Designing a minibinder for a histidine phosphatase family protein

The target is a histidine phosphatase family protein from Alphaproteobacteria.

Target sequence: MARLLILRHGKTELVSETGRDIDRKLIERGKRNCTDMARYIKGHLTIPDIILVSPAARTMETADWVMKEWQDKPEFIVDDRIYNASSDMLFDVIHDHAGVARTAMIIGHNPGMILLCHDLMADDGNQAGKDVNDYPTTTLADMVFDLDTFKDLEMESGKLLSLIRPRDMVKIDDKGRIN

Starting binder sequence: QETDEEAFAGLSYAELRKLRKKLFKAIREAQKEMKEVDKAGAEEIEILVQAKYDELSEEFDFVMELMEYMEQ

Folding the sequences together gives this model.
Amino acid sequence: MARLLILRHGKTELVSETGRDIDRKLIERGKRNCTDMARYIKGHLTIPDIILVSPAARTMETADWVMKEWQDKPEFIVDDRIYNASSDMLFDVIHDHAGVARTAMIIGHNPGMILLCHDLMADDGNQAGKDVNDYPTTTLADMVFDLDTFKDLEMESGKLLSLIRPRDMVKIDDKGRIN
Amino acid sequence: QETDEEAFAGLSYAELRKLRKKLFKAIREAQKEMKEVDKAGAEEIEILVQAKYDELSEEFDFVMELMEYMEQ
Repeated sequence: MARLLILRHGKTELVSETGRDIDRKLIERGKRNCTDMARYIKGHLTIPDIILVSPAARTMETADWVMKEWQDKPEFIVDDRIYNASSDMLFDVIHDHAGVARTAMIIGHNPGMILLCHDLMADDGNQAGKDVNDYPTTTLADMVFDLDTFKDLEMESGKLLSLIRPRDMVKIDDKGRIN
Repeated sequence: QETDEEAFAGLSYAELRKLRKKLFKAIREAQKEMKEVDKAGAEEIEILVQAKYDELSEEFDFVMELMEYMEQ
């Protein structure tokens, strides 16, 4: 069993200092959401062995803020192909880097995150019972595959176990209890 | 060069919803075009289609985030 965590970057400013999209940074709400997500992953899922991240400021900051919450740091790889990637490109990035990781995380952008979920899922693989098109900032898809290495990753082979949005985490208090 | 905020921030939520749908359709069409051009081995056209896809993808991601701002 291998696990893929598919994370969209945190909430950002609408205009960067440079005016370039790639330079847009997280706002404070985005940083808090990343912290909450990191704690959710630690308490309810598993900390990834490797993070594959887009070079955009917002995805780099998302990676920084989630990793701050974990003592056992993942291997960390920046791959330019993740920025504005198609699902086919994201598949290649995972195939190239994730190797024998038990849990890999990719941090990127829409529509790539949405399309990757659709393309990797088996026909009856949506066990979360949620609409994967509903993918706001700081949303995490948790997908599992029956494989030993991500070099064997195939389209239409994954099972989506959960889709966690920031609004889903509001129901869980700071002590991990549902209110 | 116009930023995404300059291009889209003046639109209503209803207008943004229509735009998201239009962008998603254009993205799907660009994906099909990229596959056809790749099969044909037309490298210079591949660069142009990839640039189109990248721009549509960036705009889609921004529009979705802008709609999030309006939902809160």

Every structure and binding outcome here comes from computation, not from experiment.

What happens when the starting binder, our first template, has tyrosine 69 changed to leucine? In helix 3, Tyr69 rests against the target's Lys11 and Leu14 and hydrogen bonds to the backbone of Thr12. The result is a large predicted loss. Leu69 finds no lasting partner, probably because it lacks the ring's reach and the hydroxyl group.

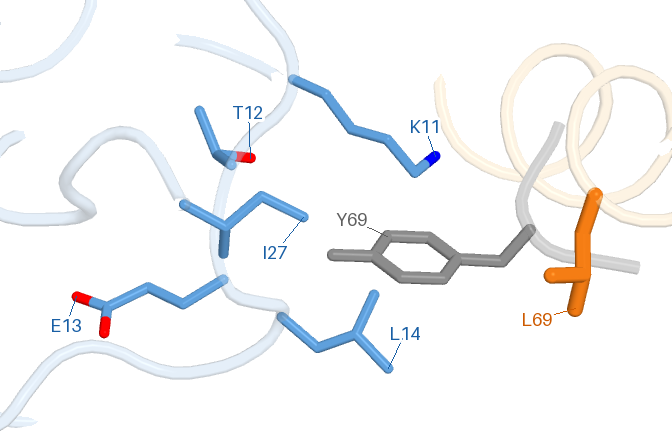
Tyrosine 69 to leucine, with the old side chain gray, the new one orange, and target residues including Lys11, Thr12 and Leu14 blue. Each close-up shows one of several predicted models, with close polar atoms joined by dashes; the text goes by what most predictions agree on, which may be fewer bonds.

How does the template respond to changing glutamate 5 to glutamine, glutamate 58 to isoleucine and aspartate 61 to glutamate? Glu5, in helix 1, touches target Leu14 and Val15. In helix 3, Glu58 lies against the similarly charged target Asp21, while Asp61 forms salt bridges with target Arg8 and Arg58 and hydrogen bonds with His9 and Asn110. Together the changes are predicted to be deleterious. Gln5 only grazes its partners, and Ile58 stays against target Asp21. Glu61 keeps the bridges and adds one to target Arg24, but also approaches Asp21. That repulsion may contribute, though this round cannot separate the three effects.

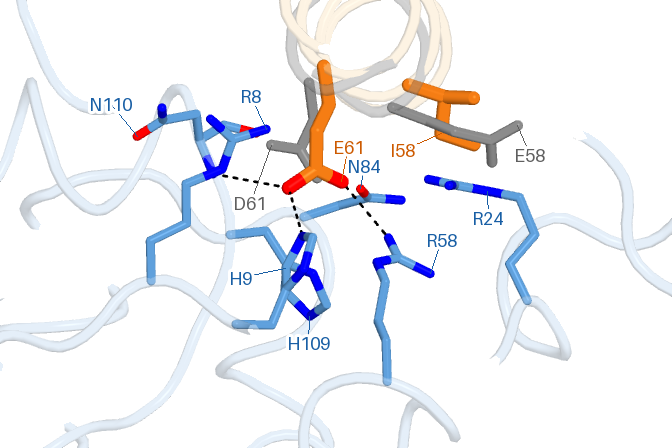
Aspartate 61 to glutamate and glutamate 58 to isoleucine, with target Arg8, His9, Arg24 and Arg58.

What about aspartate 4 to serine, which removes a negative charge in helix 1 near the target's Asp21? This is predicted to destabilize the complex greatly. Ser4 makes no stable contact, and binder Asp61 loses its contacts with target His109 and the Asn110 backbone. Relieving repulsion would normally help, so the local chemistry does not explain the result.

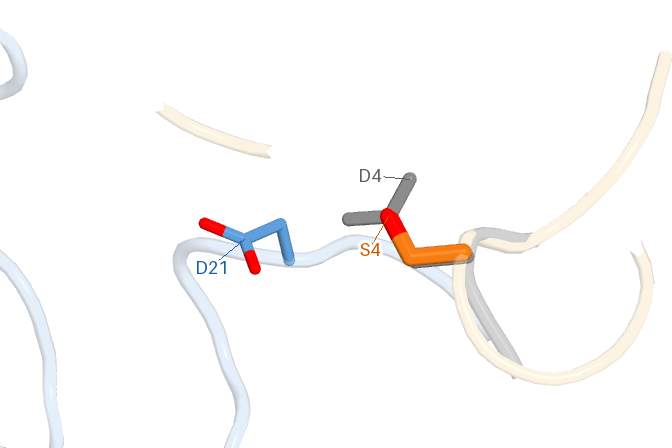
Aspartate 4 to serine, beside target Asp21.

What follows from changing methionine 64 to glutamate, at a helix 3 position that leans on target Asn110 and Ile114? The change is predicted to be beneficial, and this design becomes the template. Glu64 forms a salt bridge with target Arg8 and a hydrogen bond with Asn110, while binder Leu66 now meets target Leu14. A carboxylate seems to use these polar neighbors better than a nonpolar methionine can.

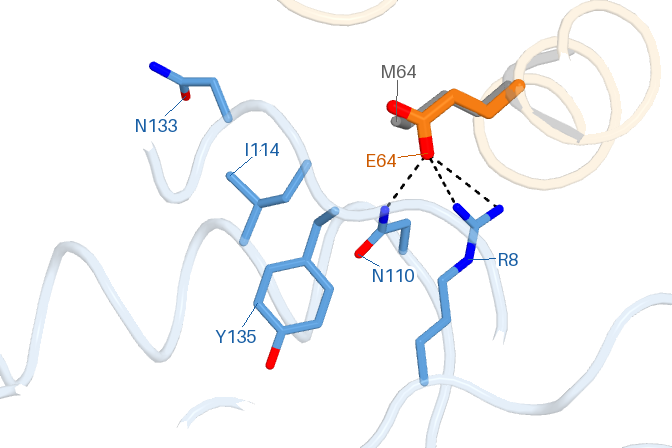
Methionine 64 to glutamate, among target Arg8, Asn110 and Ile114.

Does it matter if helix 2 has glutamate 33 changed to lysine? Glu33 has no regular partner on the target. The charge reversal is predicted to be neutral and is not kept. Lys33 has no partner either, which probably explains the indifference.

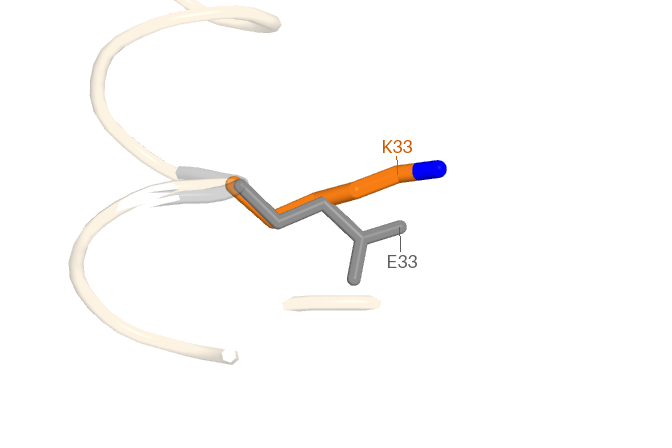
Glutamate 33 to lysine, with no target residue near enough to draw.

What if helix 3 takes three changes, glutamate 58 to arginine, glutamate 64 to arginine and glutamate 68 to lysine? Glu58 neighbors target Asp21, Glu64 and Glu68 both pair with target Arg8, and Glu68 also touches target Pro136 and hydrogen bonds to Thr137. A large predicted loss follows. The binder can no longer be placed reliably, so there are no new contacts to read. A plausible cause is that two attractions to Arg8 become repulsions, although no change is tested alone.

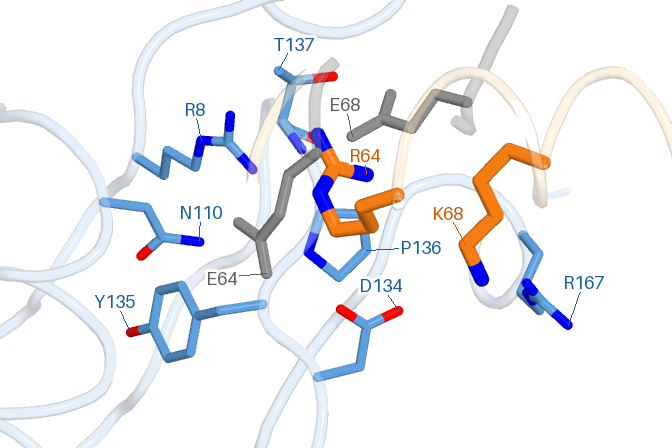
Glutamate 68 to lysine and glutamate 64 to arginine, with target Arg8, Asn110, Pro136 and Thr137.

How do aspartate 54 to glutamine, glutamate 58 to tyrosine and aspartate 61 to tryptophan fare together? Along helix 3, Asp54 brushes target Asn84, Glu58 sits by target Asp21, and Asp61 engages target Arg8, His9, Arg58 and Asn110. The set is predicted to be strongly deleterious. Gln54 still brushes Asn84, Tyr58 has no lasting contact, and Trp61 lies against target Asp21 and Arg24. The vanished polar network at position 61 is the likeliest cause, since a bulky, uncharged ring cannot replace those salt bridges.

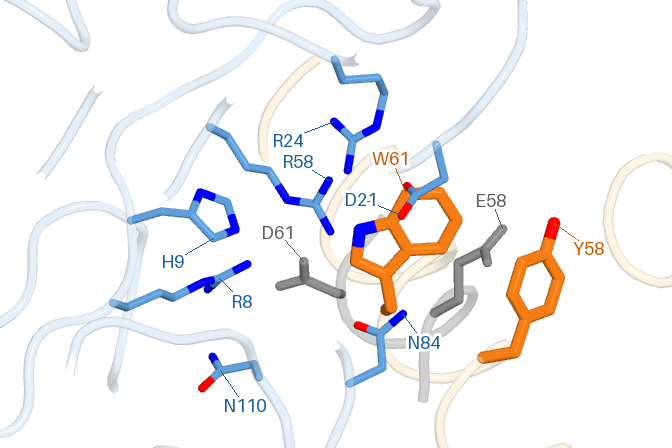
Aspartate 61 to tryptophan and glutamate 58 to tyrosine, with target Arg8, Asp21, Arg24 and Arg58.

What comes of changing phenylalanine 62 to leucine, glutamate 64 to proline and glutamate 65 to aspartate? In helix 3, Phe62 covers target Leu14 and Arg24, Glu64 engages target Arg8 and Asn110, and Glu65 hydrogen bonds to target Thr12 and pairs with Arg24. This round is predicted to destabilize the complex severely, leaving no trustworthy binding arrangement. Proline is a natural suspect, as it tends to break helices and here removes a useful carboxylate, but the other changes may share the blame.

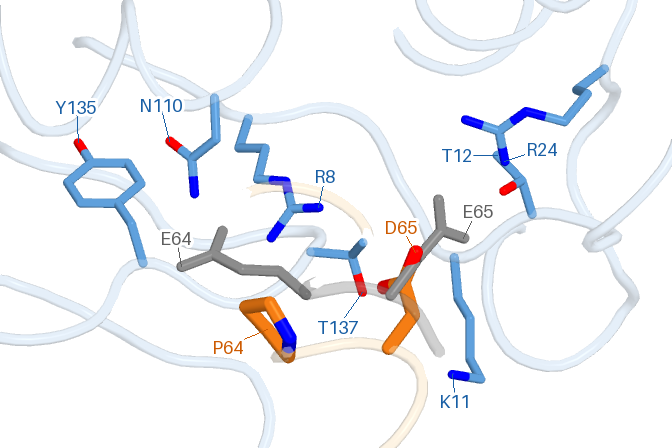
Glutamate 65 to aspartate and glutamate 64 to proline, with target Arg8, Thr12, Arg24 and Asn110.

And if we change phenylalanine 24 to methionine, isoleucine 27 to tryptophan and glutamate 68 to leucine? From helix 2, Phe24 contacts the target's nonpolar Pro111, Ile114 and Leu115, and binder Ile27 also meets Pro111. Glu68 holds target Arg8 and Thr137. The predicted loss is large, and the binder's placement becomes uncertain. Tryptophan may crowd the nonpolar patch, and leucine cannot make glutamate's polar bonds, but their shares are unknown.

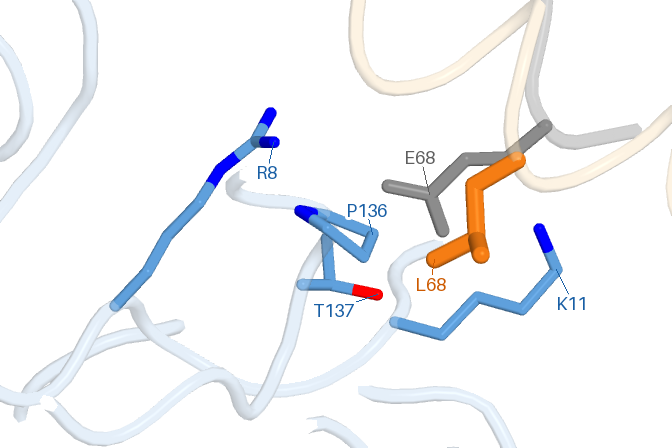
Glutamate 68 to leucine, with target Arg8, Lys11, Pro136 and Thr137.

What does glutamate 65 to arginine do alone, given that Glu65 bonds with target Thr12 and Arg24 and touches Thr137? It is predicted to be neutral, so the template keeps glutamate. Arg65 forms a salt bridge with target Asp21 and a hydrogen bond to the Leu14 backbone, though it sits near the positive Arg24. Binder Gln31 also gains contacts, while some near the binder's N terminus disappear. Gains and losses appear to cancel, perhaps because the target offers partners of both charges here.

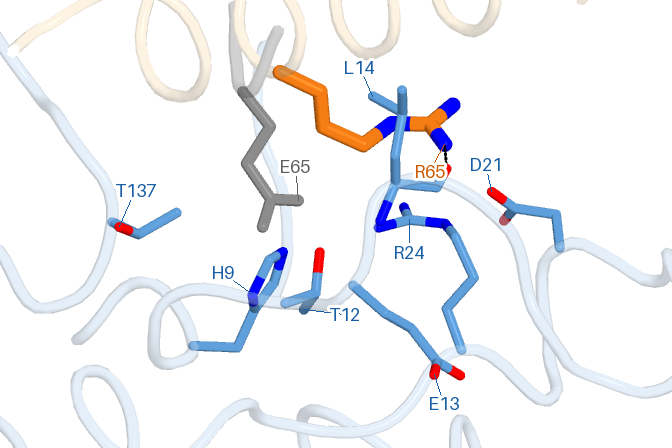
Glutamate 65 to arginine, with target Thr12, Leu14, Asp21 and Arg24.

What is the effect of serine 12 to aspartate, lysine 35 to arginine and aspartate 54 to asparagine? Ser12 lies in a loop without a target partner, Lys35 in helix 2 just reaches target Asp88, and Asp54 grazes target Asn84. The combination is predicted to stabilize the complex, and all three changes enter the template. Arg35 makes salt bridges with target Asp88 and Asp119, whereas Asp12 and Asn54 add no contacts. Arginine's broad charged group spanning two acids is the probable reason, though no round isolates it.

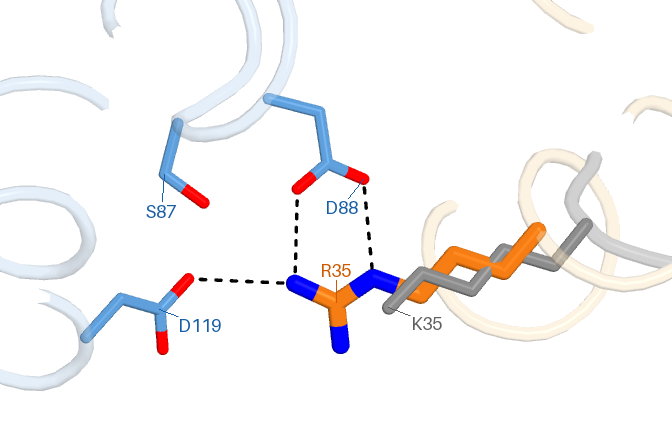
Lysine 35 to arginine, with target Ser87, Asp88 and Asp119.

Does alanine 7 to isoleucine make a difference, at a helix 1 position with no persistent target contact? The prediction is neutral, and alanine stays. Ile7 also finds no partner, so its extra nonpolar surface apparently goes unused.

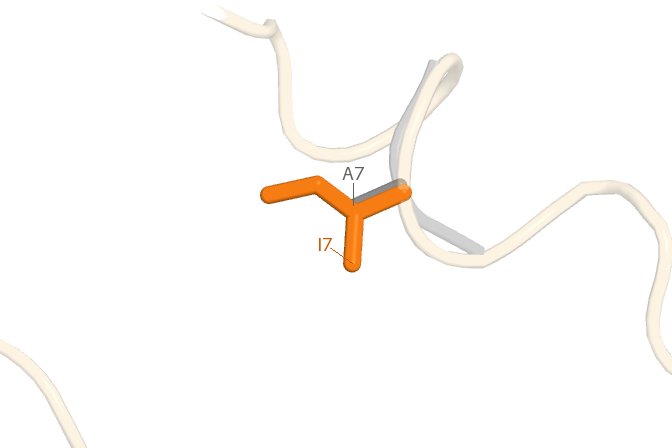
Alanine 7 to isoleucine, with no target residue within drawing range.

How does aspartate 61 to arginine turn out? Asp61 bridges target Arg8 and Arg58, touches His109, and hydrogen bonds to His9 and the Asn110 backbone. The change is predicted to be deleterious. Arg61 lies against target Asn84 and Asn110 and keeps that backbone bond, but loses the salt bridges and the bond to His9. This suggests that the positively charged pocket prefers an acid.

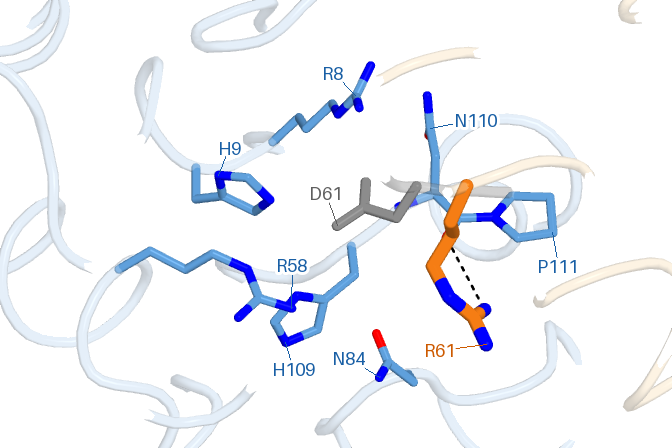
Aspartate 61 to arginine, with target Arg8, His9, Arg58, Asn84 and Asn110.

What of glutamine 50 to tyrosine, where helix 3 only skims target Met89? There is no appreciable predicted gain or loss, and the template is unchanged. Tyr50 does settle against Met89, but this added contact seems too peripheral to matter.

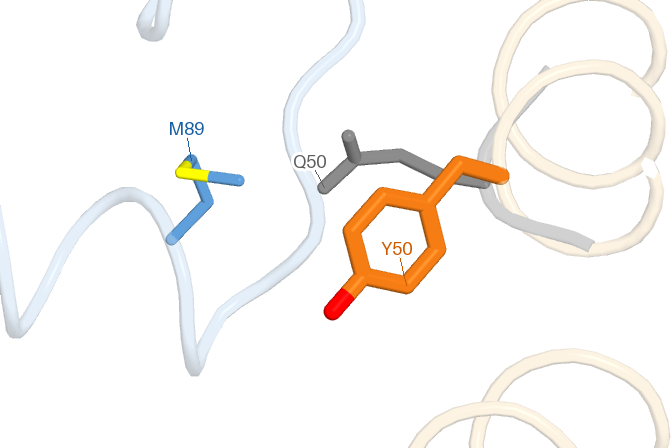
Glutamine 50 to tyrosine, beside target Met89.

Where do serine 57 to methionine, glutamate 65 to glutamine and tyrosine 69 to isoleucine lead? Ser57, in helix 3, touches target Asn84 and hydrogen bonds to the Asn110 backbone. Glu65 pairs with target Arg24, Tyr69 lies on target Lys11 and Leu14, and both bond to Thr12. The outcome is a large predicted loss. Met57 meets target Pro111 and Leu115, Gln65 hardly reaches the target, and Ile69 retains only Leu14. Lost hydrogen bonds probably outweigh the new packing, and the earlier leucine result makes position 69 a particular suspect.

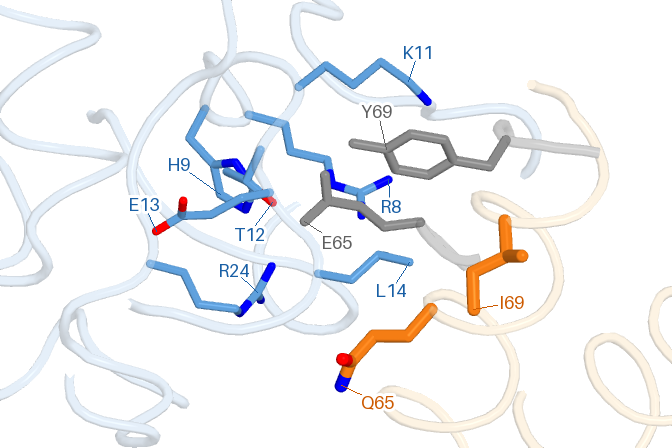
Glutamate 65 to glutamine and tyrosine 69 to isoleucine, with target Lys11, Thr12, Leu14 and Arg24.

The best design therefore carries serine 12 to aspartate, lysine 35 to arginine, aspartate 54 to asparagine and methionine 64 to glutamate. It shows a large predicted gain over the start, with a confidently modelled interface.

Final binder sequence: QETDEEAFAGLDYAELRKLRKKLFKAIREAQKEMREVDKAGAEEIEILVQAKYNELSEEFDFVEELMEYMEQ

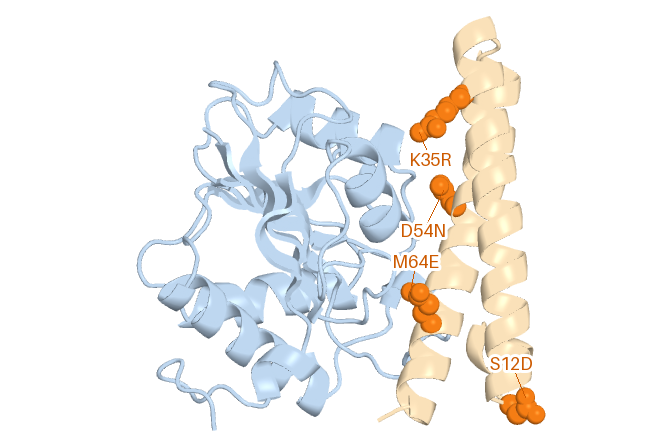
The final complex, with the target pale blue, the binder pale orange, and side chains that differ from the start as orange spheres.

Against this target, the predictions favor an acidic face on binder helix 3. Asp61, Glu64 and Glu68 all pair with target Arg8, and Asp61 also reaches target His9 and Arg58. Single changes support the acids at 61 and 64, while Glu68 is tested only in combinations. The predictions also favor tyrosine at binder position 69, for both packing and hydrogen bonding, aspartate at 4, for unclear reasons, and probably arginine at 35, facing target Asp88 and Asp119. Binder Phe24, Ile27, Phe60 and Phe62 supply nonpolar packing in the model, though none is tested alone. Position 65 accepts glutamate or arginine, and the changes tried at 7, 33 and 50 matter little.

The predictions argue against positive charges facing target Arg8 and against an aliphatic residue in place of binder Tyr69. Less certainly, they disfavor a bulky ring at 61 and proline within helix 3.